Student: The target is the DUF2767 domain-containing protein from Budvicia aquatica: MVAFPFSGNATIHHSLFILFVIYGRVMMSIENIKFMQDERCRIIGKAVCRLNTLGMEISRETIINTLHILISETDDVKLQQGIQQSIDMFIITNGKFN

The starting binder is a nanobody: QVQLQESGGGLVQAGGSLRLSCVASGRLSSLSSEVWFRQAPGKERKFVAAITYLGTSYAESVKGRFTISRDNAKNTVHLQMNSLKPEDTAVYYCHSYDLVVAEKYWGKGTQVTVSS

In silico complex, binder last:
């Protein structure tokens, strides 16, 4: 795995970090790709369970809205980043996952 | 540290409009997400609308009536609220998540009251 040089390397723009994280393949091993997919499914599952508990409709947009709520509720930096990755993937895929 | 300040709340009759603003006192990255939440007395805080670097999202109860927008030059996010209903009465909070620095920020809230 290649580490991103956030710690002072001025040659890499912060926006490139998001592109690498979103598209994954450039910066991740095959094992990390599977783990990240499983983690995204777990995070989406949390959103679906919350929607169901609240009696709300389950849809792409209500899941995205719930993921924004989950970010606001946690101080776990790694979880925040995983949730944001899930939101981004929903927007980028435009509902192509069933 | 970034601080968020909401403005534009107030009292309005049903059917009216208000425009909320959320101004950041420090620099937010271009990879920040801005969310409006609202909380009525005795109820849970609820999602209203979000704007990110990839698009916008709305709660079903406000879709078609509220519009979120961002002015990056002024570090300001707006929530245009049209066709207001008494059910929209709440304290509205601005929230920002900056993915680059992994920091969250909250505003102190602004009261919106819609009379029938």
């Amino acid at each position: 795995m290649v580490a991103f040089p956030f710690s002072g390397n001025a040659t890499i723009h912060h926006s490139l970090f998001i592109l690498f994280v979103i598209y994954g393949r450039v910066m991740m091993s095959i094992e990390n790709i599977k783990f990240m997919q499983d983690e995204r499914c777990r995070i989406i599952g949390k959103a679906v369970c919350r929607l169901n508990t609240l009696g709300m409709e389950i849809s792409r947009e209500t899941i995205i809205n719930t993921l924004h709520i989950l970010i606001s509720e946690t101080d776990d930096v790694k979880l925040q980043q995983g949730i944001q990755q899930s939101i981004d993937m929903f927007i980028i895929t435009n509902g192509k996952f069933n | 540290q970034v601080q968020l300040q909401e403005s534009g709340g107030g009292l309005v009759q049903a059917g009216g409009s208000l425009r909320l603003s959320c101004v950041a006192s420090g620099r937010l990255s271009s990879l920040s997400s801005e969310v409006w939440f609202r909380q009525a007395p005795g109820k849970e805080r609820k999602f209203v609308a979000a704007i990110t670097y990839l698009g916008t999202s709305y709660a079903e109860s406000v879709k078609g009536r509220f519009t979120i927008s961002r002015d990056n030059a002024k570090n300001t996010v707006h929530l245009q609220m049209n066709s207001l209903k008494p059910e929209d009465t709440a304290v509205y909070y601005c929230h920002s998540y900056d993915l680059v620095v992994a920091e969250k920020y909250w505003g102190k809230g602004t009261q919106v009251t819609v009379s029938s």

With each chain numbered sequentially, where is the site?

Tutor: It is a mostly helical surface between the target's R60 and I91, mixing acidic, polar and hydrophobic side chains. Nothing here has been made or tested; structures and binding outcomes alike are computed.

Student: In what direction, if any, does Y53R in the binder's CDR2 move binding?

Tutor: Upward, by prediction. Y53 hydrogen bonds to the target's Q84 and D88, whereas R53 has no lasting contact. The binder's S57 newly rests against the target's E61, but the contacts don't really explain the gain. Y53R carries forward.

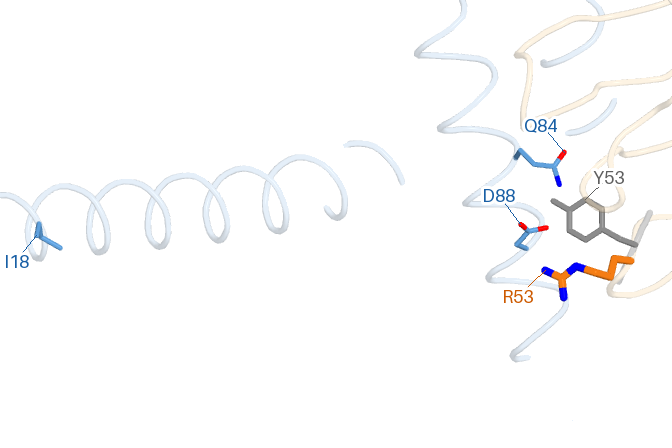
Y53R near the target's Q84 and D88, with the old side chain gray, the new one orange and target residues blue. These views use one predicted model apiece and draw its polar contacts as dashes; the discussion ignores those that don't recur across predictions.

Student: How does S57G, also in CDR2, compare with the best design so far?

Tutor: It is predicted to bind far more weakly. S57 lies against the target's E61 and hydrogen bonds to N65, while the variant cannot be placed reliably. Losing that hydroxyl is a plausible cause, so serine stays.

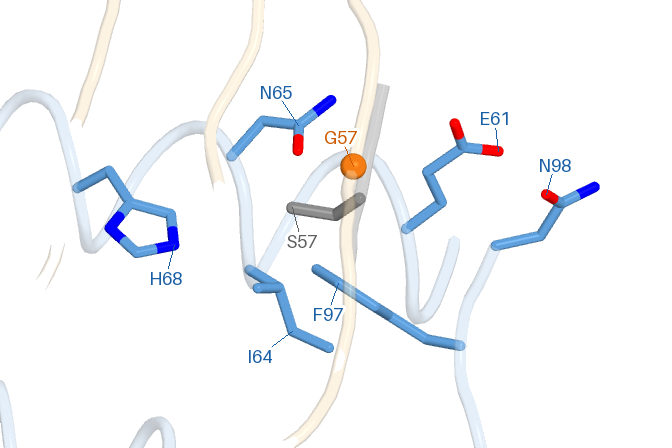
S57G with the target's E61, I64, N65 and H68.

Student: Might G55M in CDR2, with Y97N in CDR3, bind more poorly?

Tutor: Yes, much poorer binding is expected, and no dependable pose emerges. G55 only grazes the target's I91, while Y97 covers I71, Q80 and Q84. Asparagine would cover less, but either mutation could be responsible, and both are dropped.

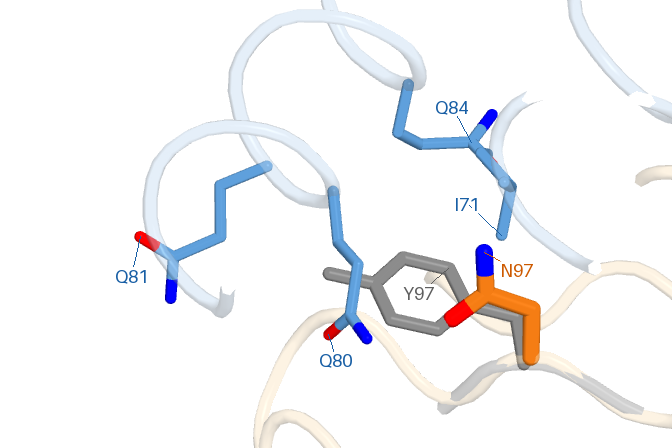
Y97N overlaid on the earlier design's pose, with the target's I71, Q80, Q81 and Q84.

Student: After G55H and, in CDR3, L99R, does the binder hold on more or less avidly?

Tutor: More avidly, the prediction says. H55 packs against the target's I64 and I91, which glycine hardly reaches. R99 keeps leucine's contact with Q84, gives up Q81 and forms a salt bridge with D88. Elsewhere, the binder's A102 meets V77, S33 loses its hydrogen bond to Q84, and L54 leaves D88 and I92. Added packing and charge pairing could both help, so neither mutation gets sole credit. Both carry forward.

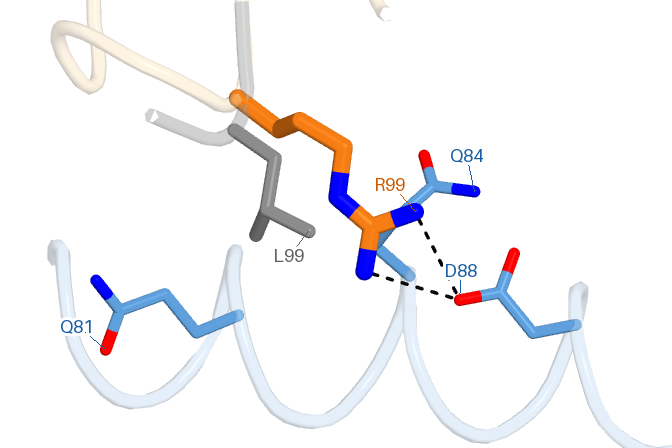
L99R with the target's Q81, Q84 and D88.

Student: Can you tell me how binding shifts, if at all, with A102T in CDR3?

Tutor: It shows no real predicted shift. Threonine keeps alanine's contact with the target's V77 and adds Q81, apparently without benefit. Alanine stays.

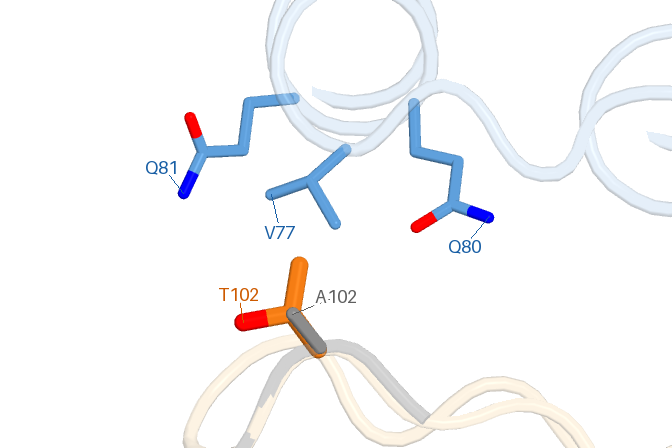
A102T with the target's V77, Q80 and Q81.

Student: What is the expected outcome of S33A in CDR1 plus K104R in CDR3?

Tutor: Probably greatly diminished binding, with no trustworthy pose. S33 only brushes the target's H68 and Q84. K104 hydrogen bonds to the backbone of I71, S72 and T74, leans on I71 and forms a salt bridge with D75. This candidate cannot separate the two mutations, and neither is kept.

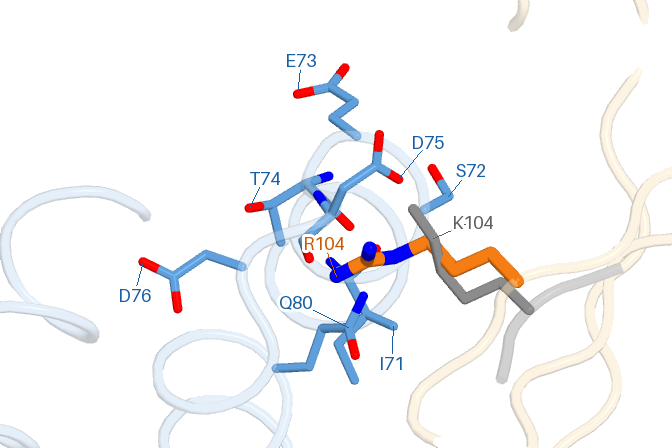
K104R overlaid on the earlier design's pose, with the target's I71, S72, T74 and D75.

Student: Which way, if any, does Y97M move binding?

Tutor: Sharply downward, as modelled. Methionine touches the same target residues as tyrosine, I71, Q80 and Q84, and the binder's S32 and T52 even gain contacts with Q84 and I91, respectively. The contacts don't explain the loss; perhaps a flat, rigid ring fits this surface better than a flexible chain. Tyrosine stays.

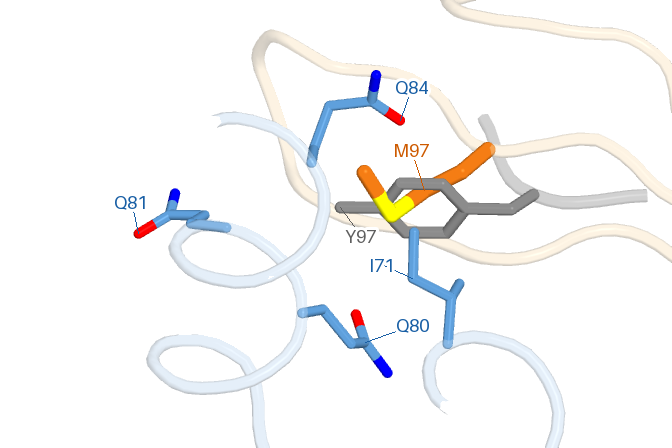
Y97M with the target's I71, Q80, Q81 and Q84.

Student: Describe how Y58K, in CDR2, compares with the best design so far.

Tutor: It is predicted to bind about as well. Both residues hydrogen bond to the target's E61 and N65 through their own backbone, which probably makes the side chain less important. Y58 remains.

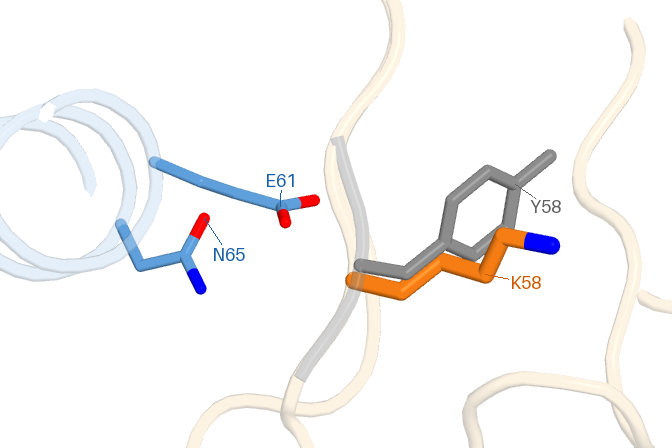
Y58K with the target's E61 and N65.

Student: Might H95F with Y97R, both in CDR3, be expected to bind more poorly?

Tutor: Yes, far poorer binding is expected. F95 sits against the target's S72 as histidine does. R97 keeps I71 and Q80, hydrogen bonding to the latter, but loses Q84, and the binder's K104 lets go of I71. That fits a need for the ring at 97, though H95F may contribute. Both are dropped.

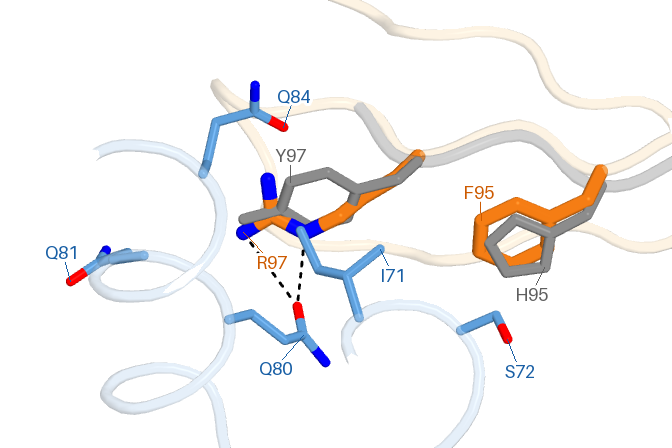
H95F and Y97R with the target's I71, S72, Q80 and Q84.

Student: After V100I in CDR3, is binding more or less avid?

Tutor: Apparently neither; predicted binding looks unchanged. Neither valine nor isoleucine makes lasting contact with the target, so the extra carbon presumably has nothing to press against. Valine stays.

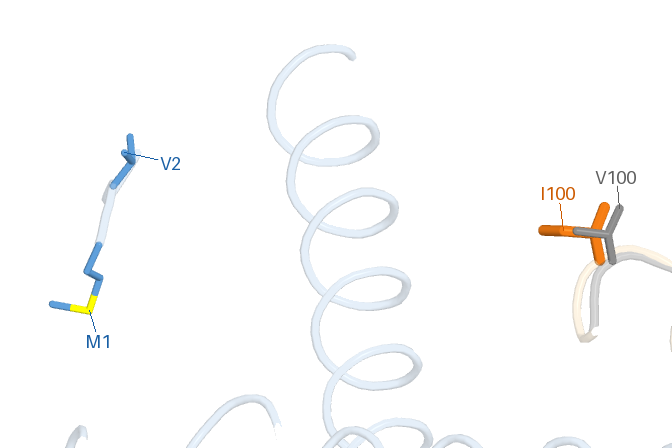
V100I with the target's M1 and V2.

Student: How does binding shift, if at all, with A50K in CDR2 plus R99K?

Tutor: It shifts far downward in the prediction, leaving no reliable pose. A50 sits against the target's H68, where a long, charged lysine may not fit. R99 touches Q84 and pairs with D88, a pairing lysine could in principle keep. Crowding at 50 is my guess, but the effects aren't separated, and neither mutation is kept.

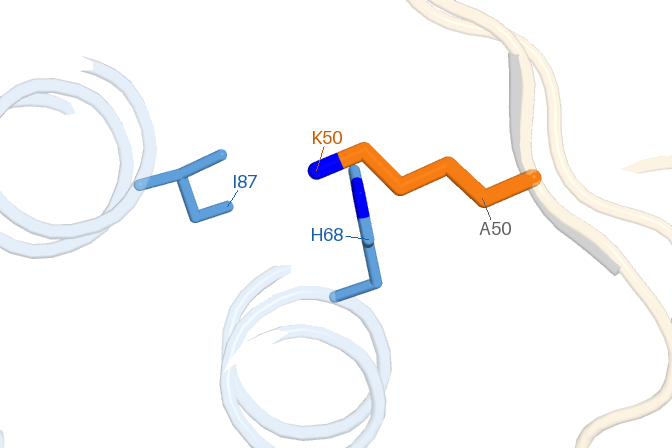
A50K overlaid on the earlier design's pose, with the target's H68 and I87.

Student: What is the expected outcome of S33G?

Tutor: Probably diminished binding. Serine's light touch on the target's H68 and Q84 disappears with glycine. Such faint contacts hardly explain the loss, so the hydroxyl may also help shape the binder's loop. Serine stays.

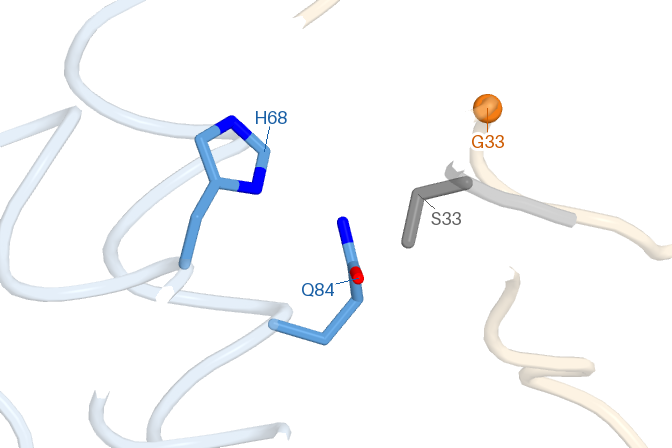
S33G with the target's H68 and Q84.

Student: In what direction, if any, does K104R alone move binding?

Tutor: Predicted binding stays put. Arginine reproduces lysine's hydrogen bonds to the target backbone at I71, S72 and T74, its packing against I71 and its salt bridge with D75. Either long, positive side chain seems to serve, so the earlier paired loss points to S33A or to the combination. Lysine remains.

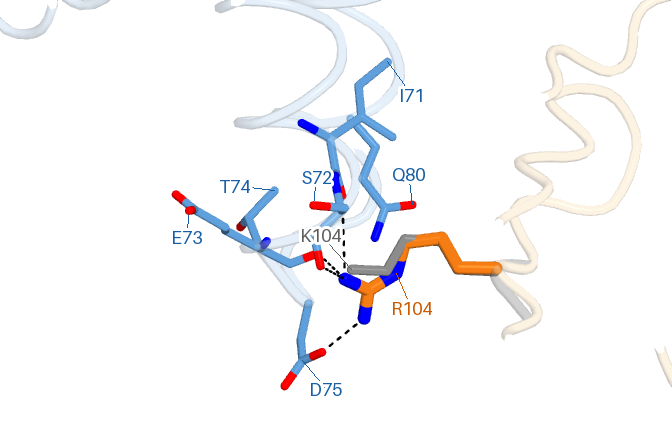
K104R with the target's I71, S72, T74 and D75.

Student: How does T52D, in CDR2, compare with the best design so far?

Tutor: It is predicted to bind more tightly. Threonine only skims the target's H68 and I91, whereas aspartate packs against both and hydrogen bonds to Q84. The binder's F47 loses contact with H68, and D52 comes close to the target's similarly charged D88. However, the binder's R53 now forms a salt bridge with D88, which may offset the repulsion. T52D carries forward.

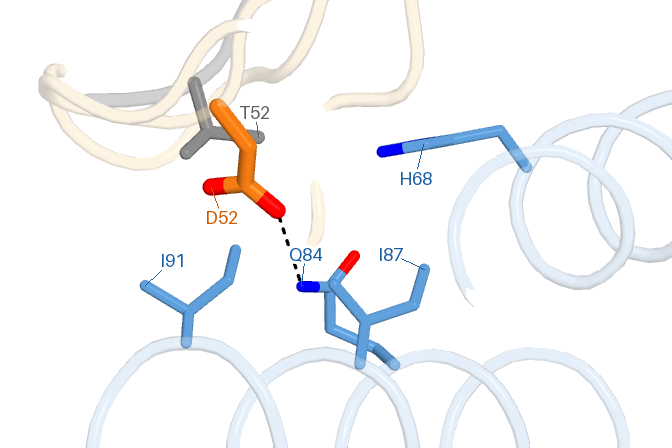
T52D with the target's H68, Q84, I87 and I91.

Student: Might S57Y bind more poorly?

Tutor: Yes, much poorer binding is expected. Tyrosine lies against the target's I64 and H68, giving up serine's contact with E61 and hydrogen bond to N65. The binder's D52 gains a hydrogen bond to H68, but H55 loses I64. Like glycine, tyrosine suggests that a small hydroxyl-bearing side chain is what suits N65. Serine stays.

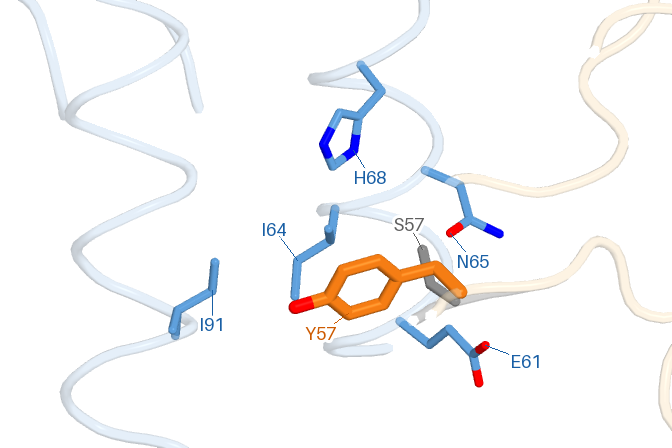
S57Y with the target's E61, I64, N65 and H68.

Student: After A50F, is binding more or less avid?

Tutor: Far less avid, the prediction suggests. Phenylalanine still touches the target's H68, but the binder's D52 loses its hydrogen bond to Q84 and its packing against I91, and moves away from D88. A new hydrogen bond from the binder's S57 to E61, and contact between K104 and Q80, apparently don't compensate. Bulk at 50 may displace its neighbors, which would fit the lysine candidate too. Alanine stays.

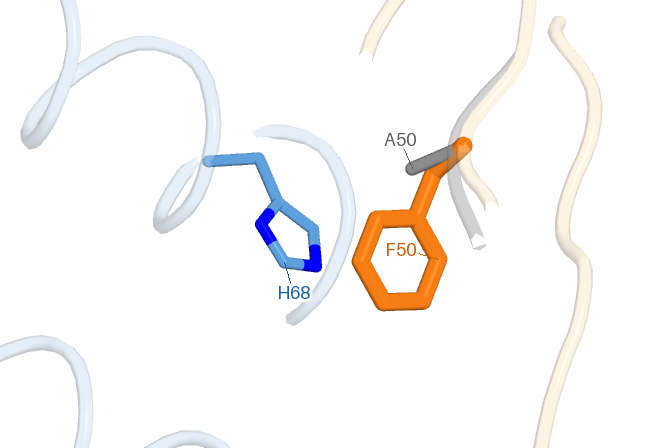
A50F with the target's H68.

Student: Which design comes out best overall?

Tutor: The one carrying T52D, Y53R, G55H and L99R. It is predicted to bind far better than the start, with a confidently modelled interface: QVQLQESGGGLVQAGGSLRLSCVASGRLSSLSSEVWFRQAPGKERKFVAAIDRLHTSYAESVKGRFTISRDNAKNTVHLQMNSLKPEDTAVYYCHSYDRVVAEKYWGKGTQVTVSS

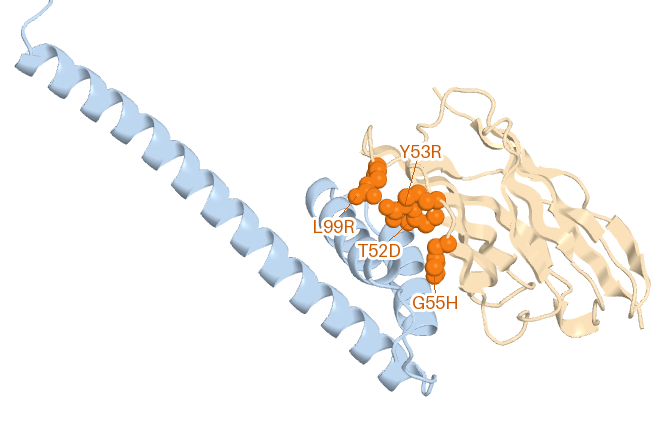
The final complex, with the target pale blue, the binder pale orange and side chains that differ from the start as orange spheres.

Student: So what does this target want from a binder?

Tutor: The predictions favor positive side chains facing its acidic residues: the binder's R53 and R99 at D88, K63 at E61, and lysine or arginine at 104, reaching D75 and the nearby backbone. They favor tyrosine at binder position 97, across the target's I71, Q80 and Q84, and serine at 57, bonding to N65. Aspartate at 52 suits Q84, at least with those arginines nearby, and histidine at 55 covers I64 and I91, though its own contribution isn't isolated.

The binder's V35, F37, F47, H95 and W106, mostly unvaried here, supply packing along the target's N65, H68, I69 and S72. Binder positions 58, 100 and 102 tolerate the substitutions tried, without predicted gain. The predictions argue against bulk at 50, where alanine fits against the target's H68, against replacing serine at 33 or 57, and against giving up the ring at 97, even for a side chain that touches the same target residues.